The binder covered a patch of a DinB-like domain-containing protein where several helices meet their connecting loops, a surface that mixes acidic side chains, nonpolar ones and exposed backbone. It was an antibody Fv, with a heavy-chain domain (VH) and a light-chain domain (VL).

Target sequence: MPAAADGLISALENNFTTVDLALKDLDDDELLRIPADDCNSVAWILWHLSRVMDSFINTRLRDLPQIWDTNNWEQHYGMPADGENRGLGWTHQMVCDWQPPSRALQMEYFEQVRSALRQYLPGLTEAQMQQAKIIPPVSEPRTVAAALGQMTWDCVSHGGQIAFLRGMYKGMGWHR

Starting binder: VH: QVQLVQSGAEVKKPGSSVKVSCKASGGSASVSVISWVRQAPGQGLEWMGSINSTFGYINYAQKFQGRVTITADESTSTAYMELSSLRSEDTAVYYCARLKHRRLDHWGQGTLVTVSS VL: DIQMTQSPSSVSASVGDRVTITCRASQGSDFYVNWYQQKPGKAPKLLIYADSSLQSGVPSRFSGSGSGTDFTLTISSLQPEDFATYYCQQDHVRMTFGQGTKVEIK

Predicted structure:
Amino acid sequence: MPAAADGLISALENNFTTVDLALKDLDDDELLRIPADDCNSVAWILWHLSRVMDSFINTRLRDLPQIWDTNNWEQHYGMPADGENRGLGWTHQMVCDWQPPSRALQMEYFEQVRSALRQYLPGLTEAQMQQAKIIPPVSEPRTVAAALGQMTWDCVSHGGQIAFLRGMYKGMGWHR
Amino acid sequence: QVQLVQSGAEVKKPGSSVKVSCKASGGSASVSVISWVRQAPGQGLEWMGSINSTFGYINYAQKFQGRVTITADESTSTAYMELSSLRSEDTAVYYCARLKHRRLDHWGQGTLVTVSS
Amino acid sequence: DIQMTQSPSSVSASVGDRVTITCRASQGSDFYVNWYQQKPGKAPKLLIYADSSLQSGVPSRFSGSGSGTDFTLTISSLQPEDFATYYCQQDHVRMTFGQGTKVEIK
């Protein structure tokens, strides 16, 4: 396994642990709470980071259908089948009208996606990591490594947002 | 203070259609996320379908698939439920209710639809 | 779809009694349960959501609990205004209701 892939896996697994700990003991109402008019709920952030990983590891990098589509997750979330909808550009009203499913189903989608990521990343070779191609949303050729870097940046940033909201609602005792 | 006000009682013949309206007013006067629930005389509550017009999503109970059409018009803050090919067992009170965070927190007063020959 | 089986179908009780209504799901806990009260000629009113959360304005004598496939609504001390029919509802996008439990004055 290339050193770059090992570093990305380490960052992602630390982020997953942070997300799991931050969600522990969070009330179901707090999962859906919109902390201010221009902010997103914990549930939205979890869904968004899950959708980003799903899109990158399946469609953008491998030209495969997303787990979102193959396992009919759009139906559980009460949403149309739209592979590009990751919540980008949502208005406050759209966040309010969004009807995500139970915590158990939200966590199951997250688990399916991170399980697929755990199967994919360790098998990458140096040649595969250095392969250059057009990988959305960037329109110019870039390496697989650079695209995975973008995916990791997005996931870790959003994991930090979940941790911050957890601290806002319940205090910081959740991590020591 | 959201209020949902439904159209008046109707008497229909078998084989016809009925269209019930549900107008939102007060507070956030939105019909973007509405469920329809019916109750036959002396019976329990039965979900018919839900609309989330913000996301373009409509879901119907299997029993009513093909006979029910749910729509919403945000310009008039009015949702509609149309049930076709009416039978005598469709005699019921039809409710609209706002769906918010997975619960039906505000209900219309109900519309009695009587199907008789 | 998930079926909700409610019991008992009716309860005869006196003011001050503790009343317990149960609701059983046909399959797993990938949903929450809401509880509604309905008086004759009136629309249902939400009492409990997300299994155990009390809706704003609902008296604290109402409580909800549940685990796995079994869910319970409890009225700790029945009041005259509590004589009504009660429904459980699972909150998956394809929601379903229990058959109802009528609480009657003895």
């Amino acid at each position: 396994m290339p050193a770059a892939a090992d570093g990305l896996i380490s960052a992602l697994e630390n982020n997953f642990t942070t997300v799991d700990l931050a969600l522990k003991d969070l009330d179901d109402d707090e999962l859906l709470r919109i902390p201010a008019d221009d902010c997103n709920s914990v549930a939205w952030i979890l869904w968004h980071l899950s959708r980003v990983m799903d899109s990158f590891i399946n469609t953008r990098l491998r030209d495969l259908p997303q787990i979102w589509d193959t396992n009919n997750w759009e139906q559980h979330y009460g949403m149309p089948a739209d592979g590009e909808n990751r919540g980008l550009g949502w208005t406050h009203q759209m966040v309010c009208d969004w009807q995500p499913p139970s915590r158990a189903l939200q966590m199951e989608y997250f688990e399916q996606v991170r399980s697929a990521l755990r199967q994919y990343l360790p098998g990458l070779t140096e040649a595969q990591m250095q392969q250059a191609k057009i990988i959305p949303p960037v329109s110019e050729p870039r390496t697989v490594a650079a695209a995975l870097g973008q995916m990791t940046w997005d996931c870790v940033s959003h994991g930090g947002q979940i941790a911050f909201l957890r601290g806002m609602y319940k205090g910081m005792g959740w991590h020591r | 203070q959201v209020q949902l006000v439904q159209s008046g009682a109707e008497v229909k013949k078998p084989g016809s259609s009925v269209k019930v309206s549900c107008k939102a007013s007060g507070g956030s006067a939105s019909v973007s996320v509405i469920s329809w629930v019916r109750q036959a005389p002396g019976q329990g509550l039965e979900w018919m379908g839900s609309i989330n017009s913000t996301f373009g999503y409509i879901n119907y109970a299997q029993k009513f698939q093909g006979r029910v059409t749910i729509t919403a018009d945000e310009s008039t803050s009015t949702a509609y439920m149309e049930l076709s090919s009416l039978r005598s067992e469709d005699t019921a009170v039809y409710y609209c209710a706002r769906l918010k965070h997975r619960r039906l927190d505000h209900w219309g007063q109900g519309t009695l639809v009587t199907v008789s020959s | 779809d998930i079926q909700m089986t409610q019991s008992p179908s009716s309860v005869s009780a006196s003011v001050g009694d503790r009343v317990t209504i149960t609701c059983r799901a046909s399959q797993g806990s990938d949903f929450y349960v809401n509880w509604y009260q309905q008086k004759p000629g009136k629309a249902p009113k939400l009492l409990i959501y997300a299994d155990s959360s009390l809706q704003s304005g609902v008296p604290s004598r109402f409580s909800g609990s549940g685990s796995g496939t079994d869910f319970t609504l409890t009225i700790s001390s029945l009041q005259p205004e509590d004589f009504a029919t009660y429904y459980c509802q699972q909150d998956h996008v394809r929601m379903t209701f229990g058959q109802g439990t009528k609480v009657e004055i003895k």

Numbering runs sequentially along each chain rather than by an antibody scheme, and binder residues are labelled VH or VL. Nothing was measured in a lab: every structure and outcome was computed. Each variant carried one mutation and was compared with the reference, the best design up to that point.

## VH R103L

The VH R103L form of the binder was predicted to grip the target about as tightly as the starting design, which stayed the reference. VH Arg103, in CDR-H3, only grazed the target's Asp29, and leucine made no lasting contact. VL Tyr49 lost its hydrogen bond to Asp29, while VH Arg102 gained contact with the target's Pro100. Little seemed to depend on Arg103 at this stage.

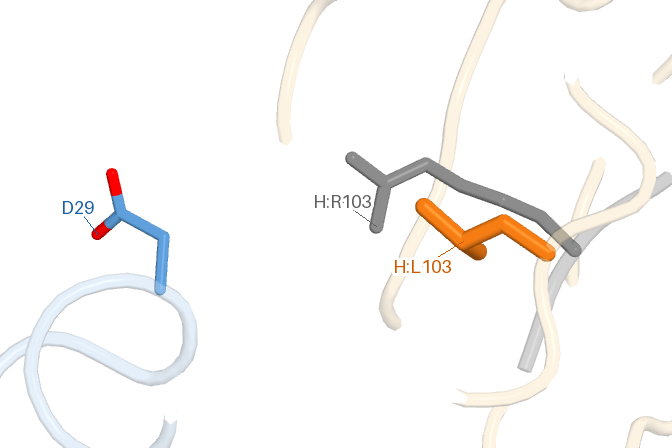
VH R103L near the target's Asp29, with the old side chain in gray, the new one in orange and target residues in blue. Only one of the repeated predictions is pictured each time, with dashes for its possible hydrogen bonds; the text follows the consensus of the predictions, so the two can differ.

## VL H92D

For the VL H92D variant, the predicted affinity improved, and it became the reference. VL His92, in CDR-L3, had hydrogen bonded to the target's His76, whereas the aspartate had no stable contact with the target.

The gains appeared at VH Arg102, which gave up its contact with the target's Pro101, formed hydrogen bonds to the backbone of His76 and Gln99, and settled against Gln99. The mutation may therefore have worked indirectly, by letting that arginine find a better position.

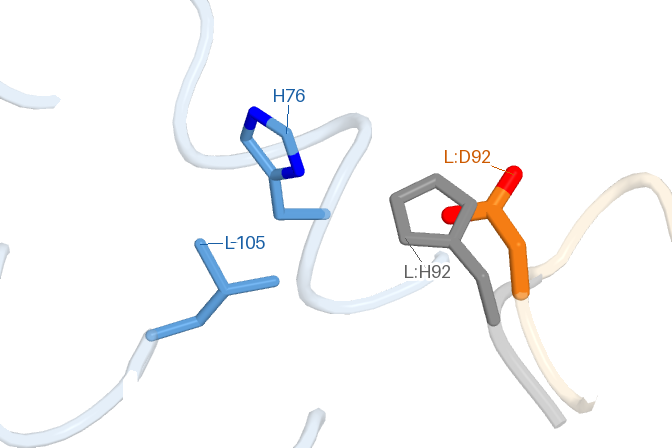
VL H92D, shown with the target's His76 and Leu105.

## VH R102M

Predicted binding with VH R102M worsened, and the mutation was dropped. The side chain of VH Arg102, in CDR-H3, had hydrogen bonded to the backbone of the target's His76, Gln99 and Pro100. Methionine still lay against Gln99 and kept the bond made by its own backbone, but its side chain has no donor for backbone carbonyls. Losing those bonds was the likely cost.

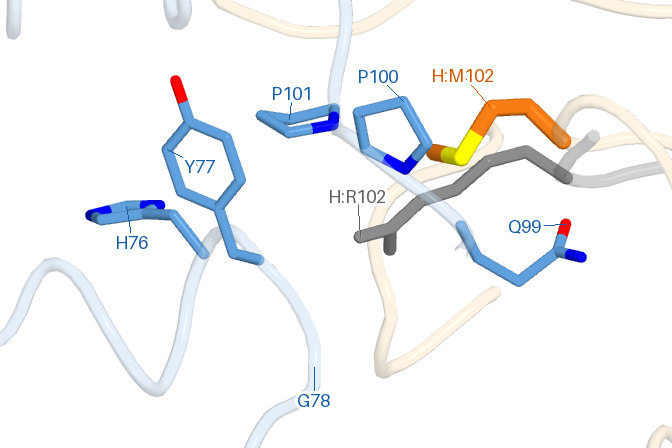
VH R102M beside the target's His76 to Gly78 and Gln99 to Pro101.

## VH R102K

The VH R102K form was predicted to grip the target far less tightly, so arginine stayed. Lysine preserved the positive charge, yet kept only the contacts with Gln99 that methionine had. Charge alone was apparently not enough: arginine's broad guanidinium group can reach several carbonyls at once, which lysine's compact tip does less readily. The contacts did not explain why lysine fared worse than methionine.

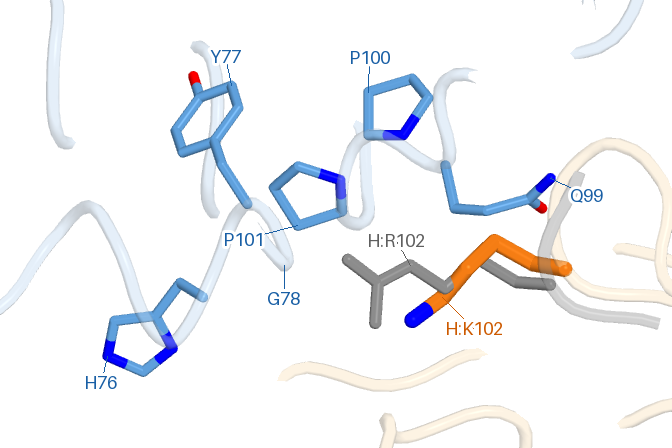
VH R102K with the target's His76, Gln99, Pro100 and their neighbours.

## VL D30L

For the VL D30L variant, the computed affinity rose, making it the new reference, with VL H92D retained. VL Asp30, in CDR-L1, had rested against the target's Leu105. Leucine touched both Ala104 and Leu105, and its backbone hydrogen bonded to Ser102. Elsewhere, VH Thr54 gained contact with the target's Gln93, and VH Arg102 lost its bond to Pro100.

The benefit could have come from a better match to this nonpolar helix surface, or from removing a negative charge near the target's Glu108.

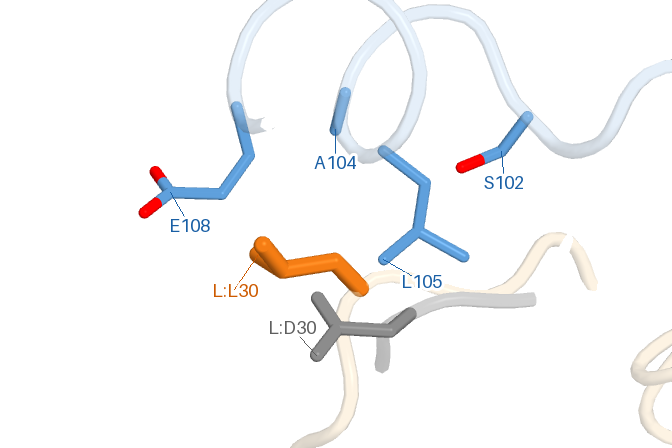
VL D30L beside the target's Ser102, Ala104, Leu105 and Glu108.

## VL Y32W

Modelled binding with VL Y32W weakened, and the reference was unchanged. VL Tyr32, in CDR-L1, lay against the target's Asp28 and Ser102 and hydrogen bonded to Asp28 and the backbone of Arg103. Tryptophan touched all three residues but made neither bond. Its larger ring apparently did not make up for the missing hydroxyl.

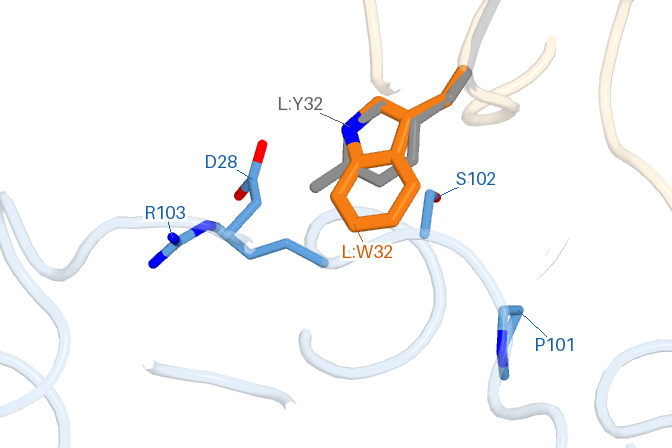
VL Y32W among the target's Asp28, Pro101, Ser102 and Arg103.

## VH S32T

The VH S32T form was expected to hold the target about as tightly, and was not carried forward. Serine and threonine at this CDR-H1 position both hydrogen bonded to the target's Asp97. The hydroxyl was preserved, and the extra methyl group brought no new contact.

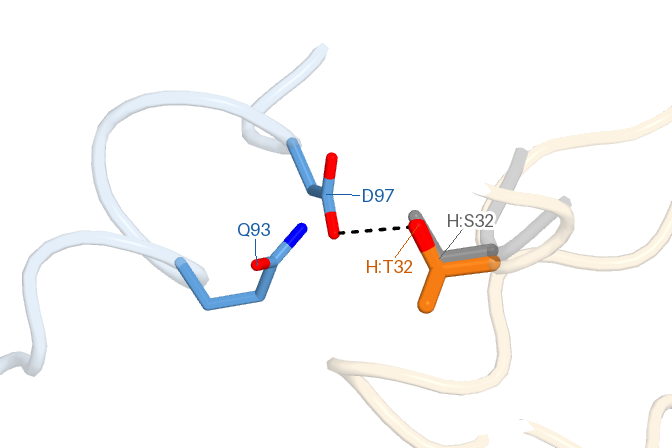
VH S32T near the target's Gln93 and Asp97.

## VH K100N

For the VH K100N variant, the predicted affinity held steady, leaving the reference in place. VH Lys100, in CDR-H3, only brushed the target's Cys96 and Gln99, and asparagine brushed Gln99 alone. VH Thr54 lost its contact with Gln93, and a salt bridge that VH Arg103 had by now formed with the target's Asp29 disappeared. Neither loss carried an evident cost.

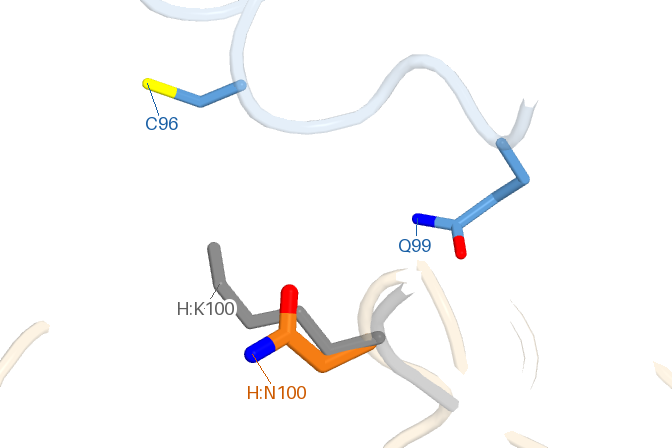
VH K100N with the target's Cys96 and Gln99.

## VL L30N

Computed binding with VL L30N held, and leucine was kept. Asparagine still touched the target's Leu105 but lost the contact with Ala104 and the backbone bond to Ser102. Asparagine resembles the original aspartate without its charge, so the earlier gain at this position probably owed more to removing the charge than to leucine's extra contacts.

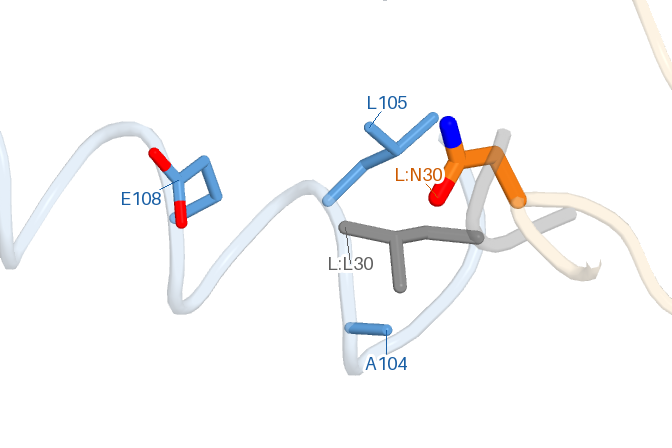
VL L30N beside the target's Ala104, Leu105 and Glu108.

## VL Y32H

The VL Y32H form was predicted to grip the target less tightly and was set aside. Histidine kept the hydrogen bond to the target's Asp28 and the contact with Ser102, but no longer lay against Asp28 or bonded to the backbone of Arg103. The smaller ring seemed to do only part of tyrosine's job.

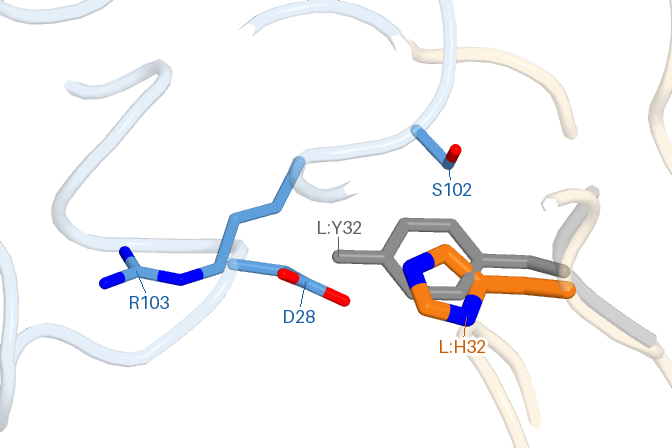
VL Y32H with the target's Asp28, Ser102 and Arg103.

## VH T54Y

For the VH T54Y variant, the modelled affinity fell sharply, so threonine stayed. At this CDR-H2 position, both residues touched the target's Gln93, Met94 and Asp97 and hydrogen bonded to Asp97.

The losses lay next door. VH Ser32 and VH Asn52 lost their hydrogen bonds to Asp97, and VH Phe55 lost contact with it. A new backbone bond from VH Leu99 to the target's Gln99 did not compensate. The bulky ring probably pushed apart the cluster around Asp97.

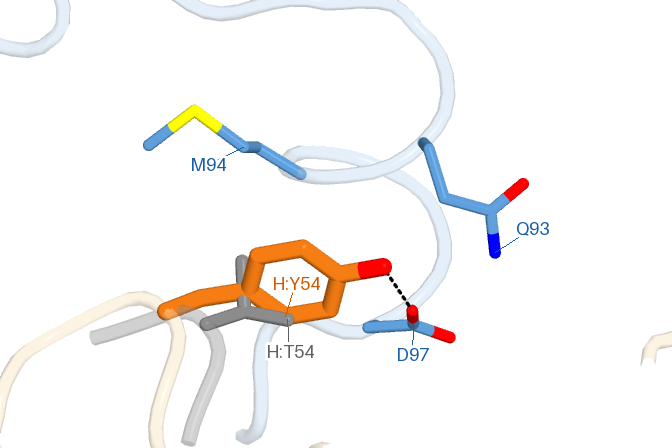
VH T54Y against the target's Gln93, Met94 and Asp97.

## VL Y49N

Predicted binding with VL Y49N worsened, and the mutation was discarded. VL Tyr49, a framework residue, had lain against the target's Asp29 and hydrogen bonded to it. Asparagine hardly reached Asp29, suggesting that it was too short for this position. VH Thr54 also lost its contact with Gln93.

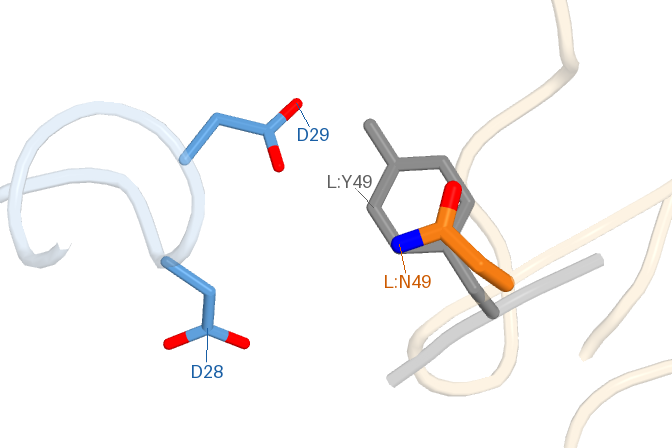
VL Y49N near the target's Asp28 and Asp29.

## VL F31Y

The VL F31Y form was computed to grip the target about as tightly, and the reference stood. VL Phe31, in CDR-L1, only skimmed the target's Ser102 and Leu105. Tyrosine sat against Leu105 and hydrogen bonded to His76. That brought no clear gain, perhaps because a new hydrogen bond often just replaces one made to water.

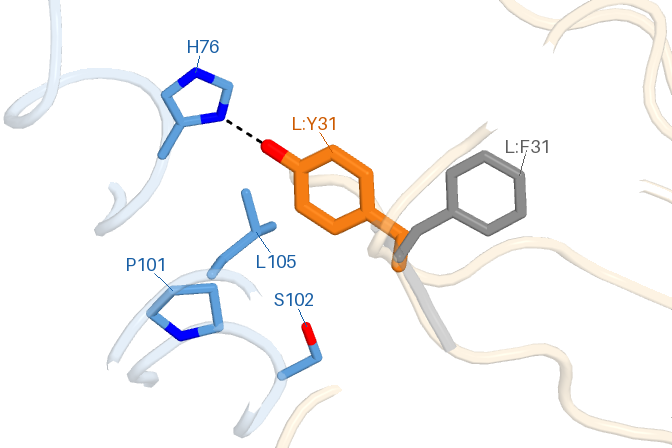
VL F31Y with the target's His76, Pro101, Ser102 and Leu105.

## VL Y32D

For the VL Y32D variant, the expected affinity was essentially unchanged, and tyrosine was retained. Aspartate lost all of tyrosine's contacts and placed a negative charge close to the target's Asp28, normally an unfavorable pairing.

However, VH Arg102 rearranged. It gave up its side-chain contacts with His76 and Gln99, formed a salt bridge with Asp28, bonded to the backbone of Pro100 and touched Ser102. This shift, not seen with tryptophan or histidine, may have offset the loss.

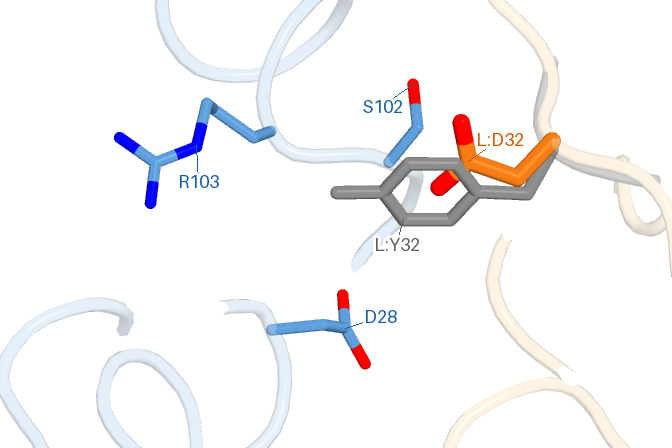
VL Y32D beside the target's Asp28, Ser102 and Arg103.

## VH H101T

Modelled binding with VH H101T declined, so histidine stayed. Both residues at this CDR-H3 position touched the target's Leu32 and made a backbone hydrogen bond to Gln99. Further away, VH Arg103 lost its salt bridge to Asp29, VL Tyr49 no longer rested against Asp29, and VL Leu30 lost contact with Ala104. Histidine may have helped position the surrounding binder residues, though the local contacts gave no explanation.

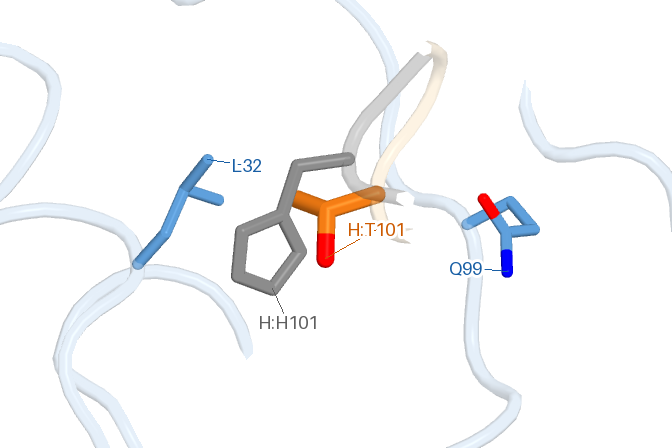
VH H101T with the target's Leu32 and Gln99.

## VH L99K

The VH L99K form was predicted to hold the target about as firmly and was not adopted. Leucine and lysine alike only grazed the target's Gln99 from CDR-H3. VL Asp92 gained a hydrogen bond to the target's His76, and VL Val93 met Gln75 and His76, but these additions made no clear difference.

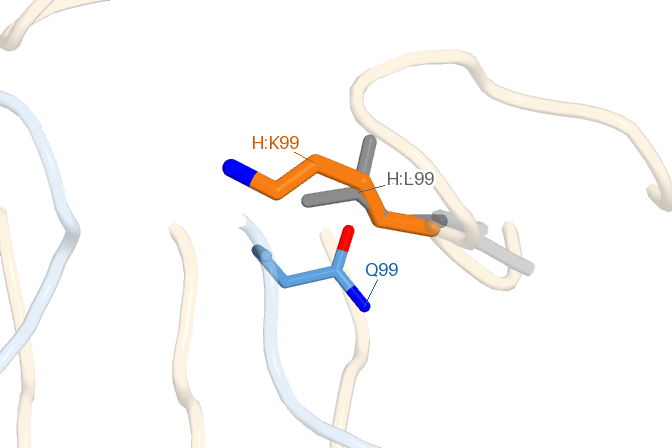
VH L99K near the target's Gln99.

## VL Y49H

For the VL Y49H variant, the computed affinity held steady, and the reference was kept. Histidine preserved the hydrogen bond to the target's Asp29, though it no longer lay against that residue. Together with the asparagine result, this suggested that the position needed a side chain able to reach Asp29. The bond itself may not be essential, since VH R103L had lost it without evident cost.

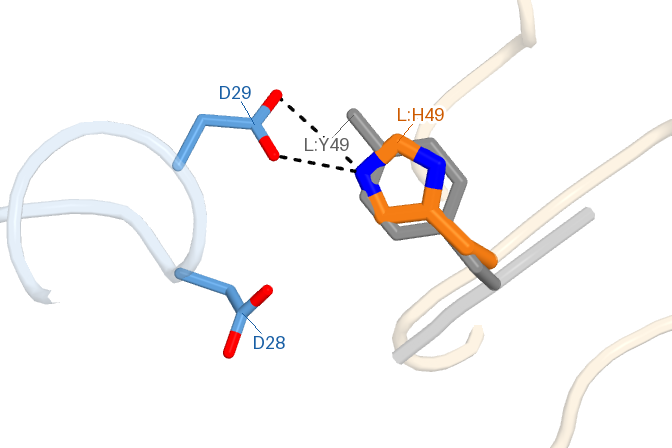
VL Y49H beside the target's Asp28 and Asp29.

## The final design

The best design carried VL H92D and VL D30L. It was predicted to bind far better than the starting design, and its interface was modelled with confidence.

Final binder: VH: QVQLVQSGAEVKKPGSSVKVSCKASGGSASVSVISWVRQAPGQGLEWMGSINSTFGYINYAQKFQGRVTITADESTSTAYMELSSLRSEDTAVYYCARLKHRRLDHWGQGTLVTVSS VL: DIQMTQSPSSVSASVGDRVTITCRASQGSLFYVNWYQQKPGKAPKLLIYADSSLQSGVPSRFSGSGSGTDFTLTISSLQPEDFATYYCQQDDVRMTFGQGTKVEIK

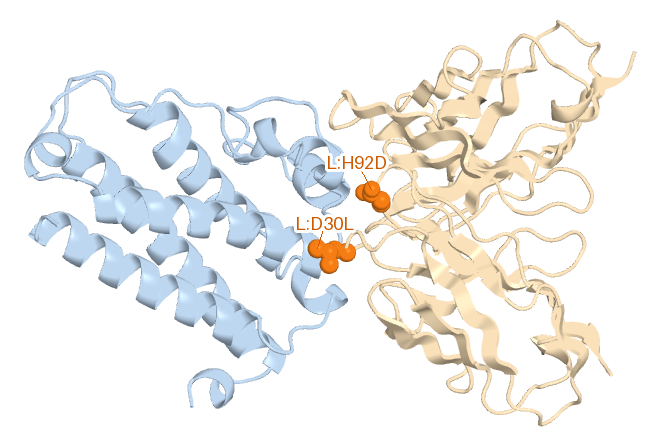
The whole final complex, with the target in pale blue, the binder in pale orange and the side chains that differ from the start as orange spheres.

## What this target wants

The predictions favored an intact cluster around the target's Asp97: a small hydroxyl side chain at VH 32, asparagine at VH 52, and threonine rather than a bulky tyrosine at VH 54. Beside them, VH Phe55 covered the target's Met79, Trp90, Met94 and Trp98, although it was never varied.

In CDR-H3, they favored histidine at VH 101 and arginine at VH 102, where the guanidinium bonded to exposed target backbone and neither lysine nor methionine could stand in. Aspartate was preferred over histidine at VL 92, possibly for its effect on that arginine.

At the acidic Asp28 and Asp29, the predictions favored tyrosine over tryptophan or histidine at VL 32, with aspartate matching it in a rearranged interface. VL 49 accepted tyrosine or histidine, but not the shorter asparagine. Near Leu105 and Glu108, VL 30 did better uncharged, as leucine or asparagine, than as aspartate.

VH 99, VH 100, VH 103 and VL 31 tolerated the changes tried. The changes to avoid, by these predictions, were above all crowding Asp97 and replacing VH Arg102.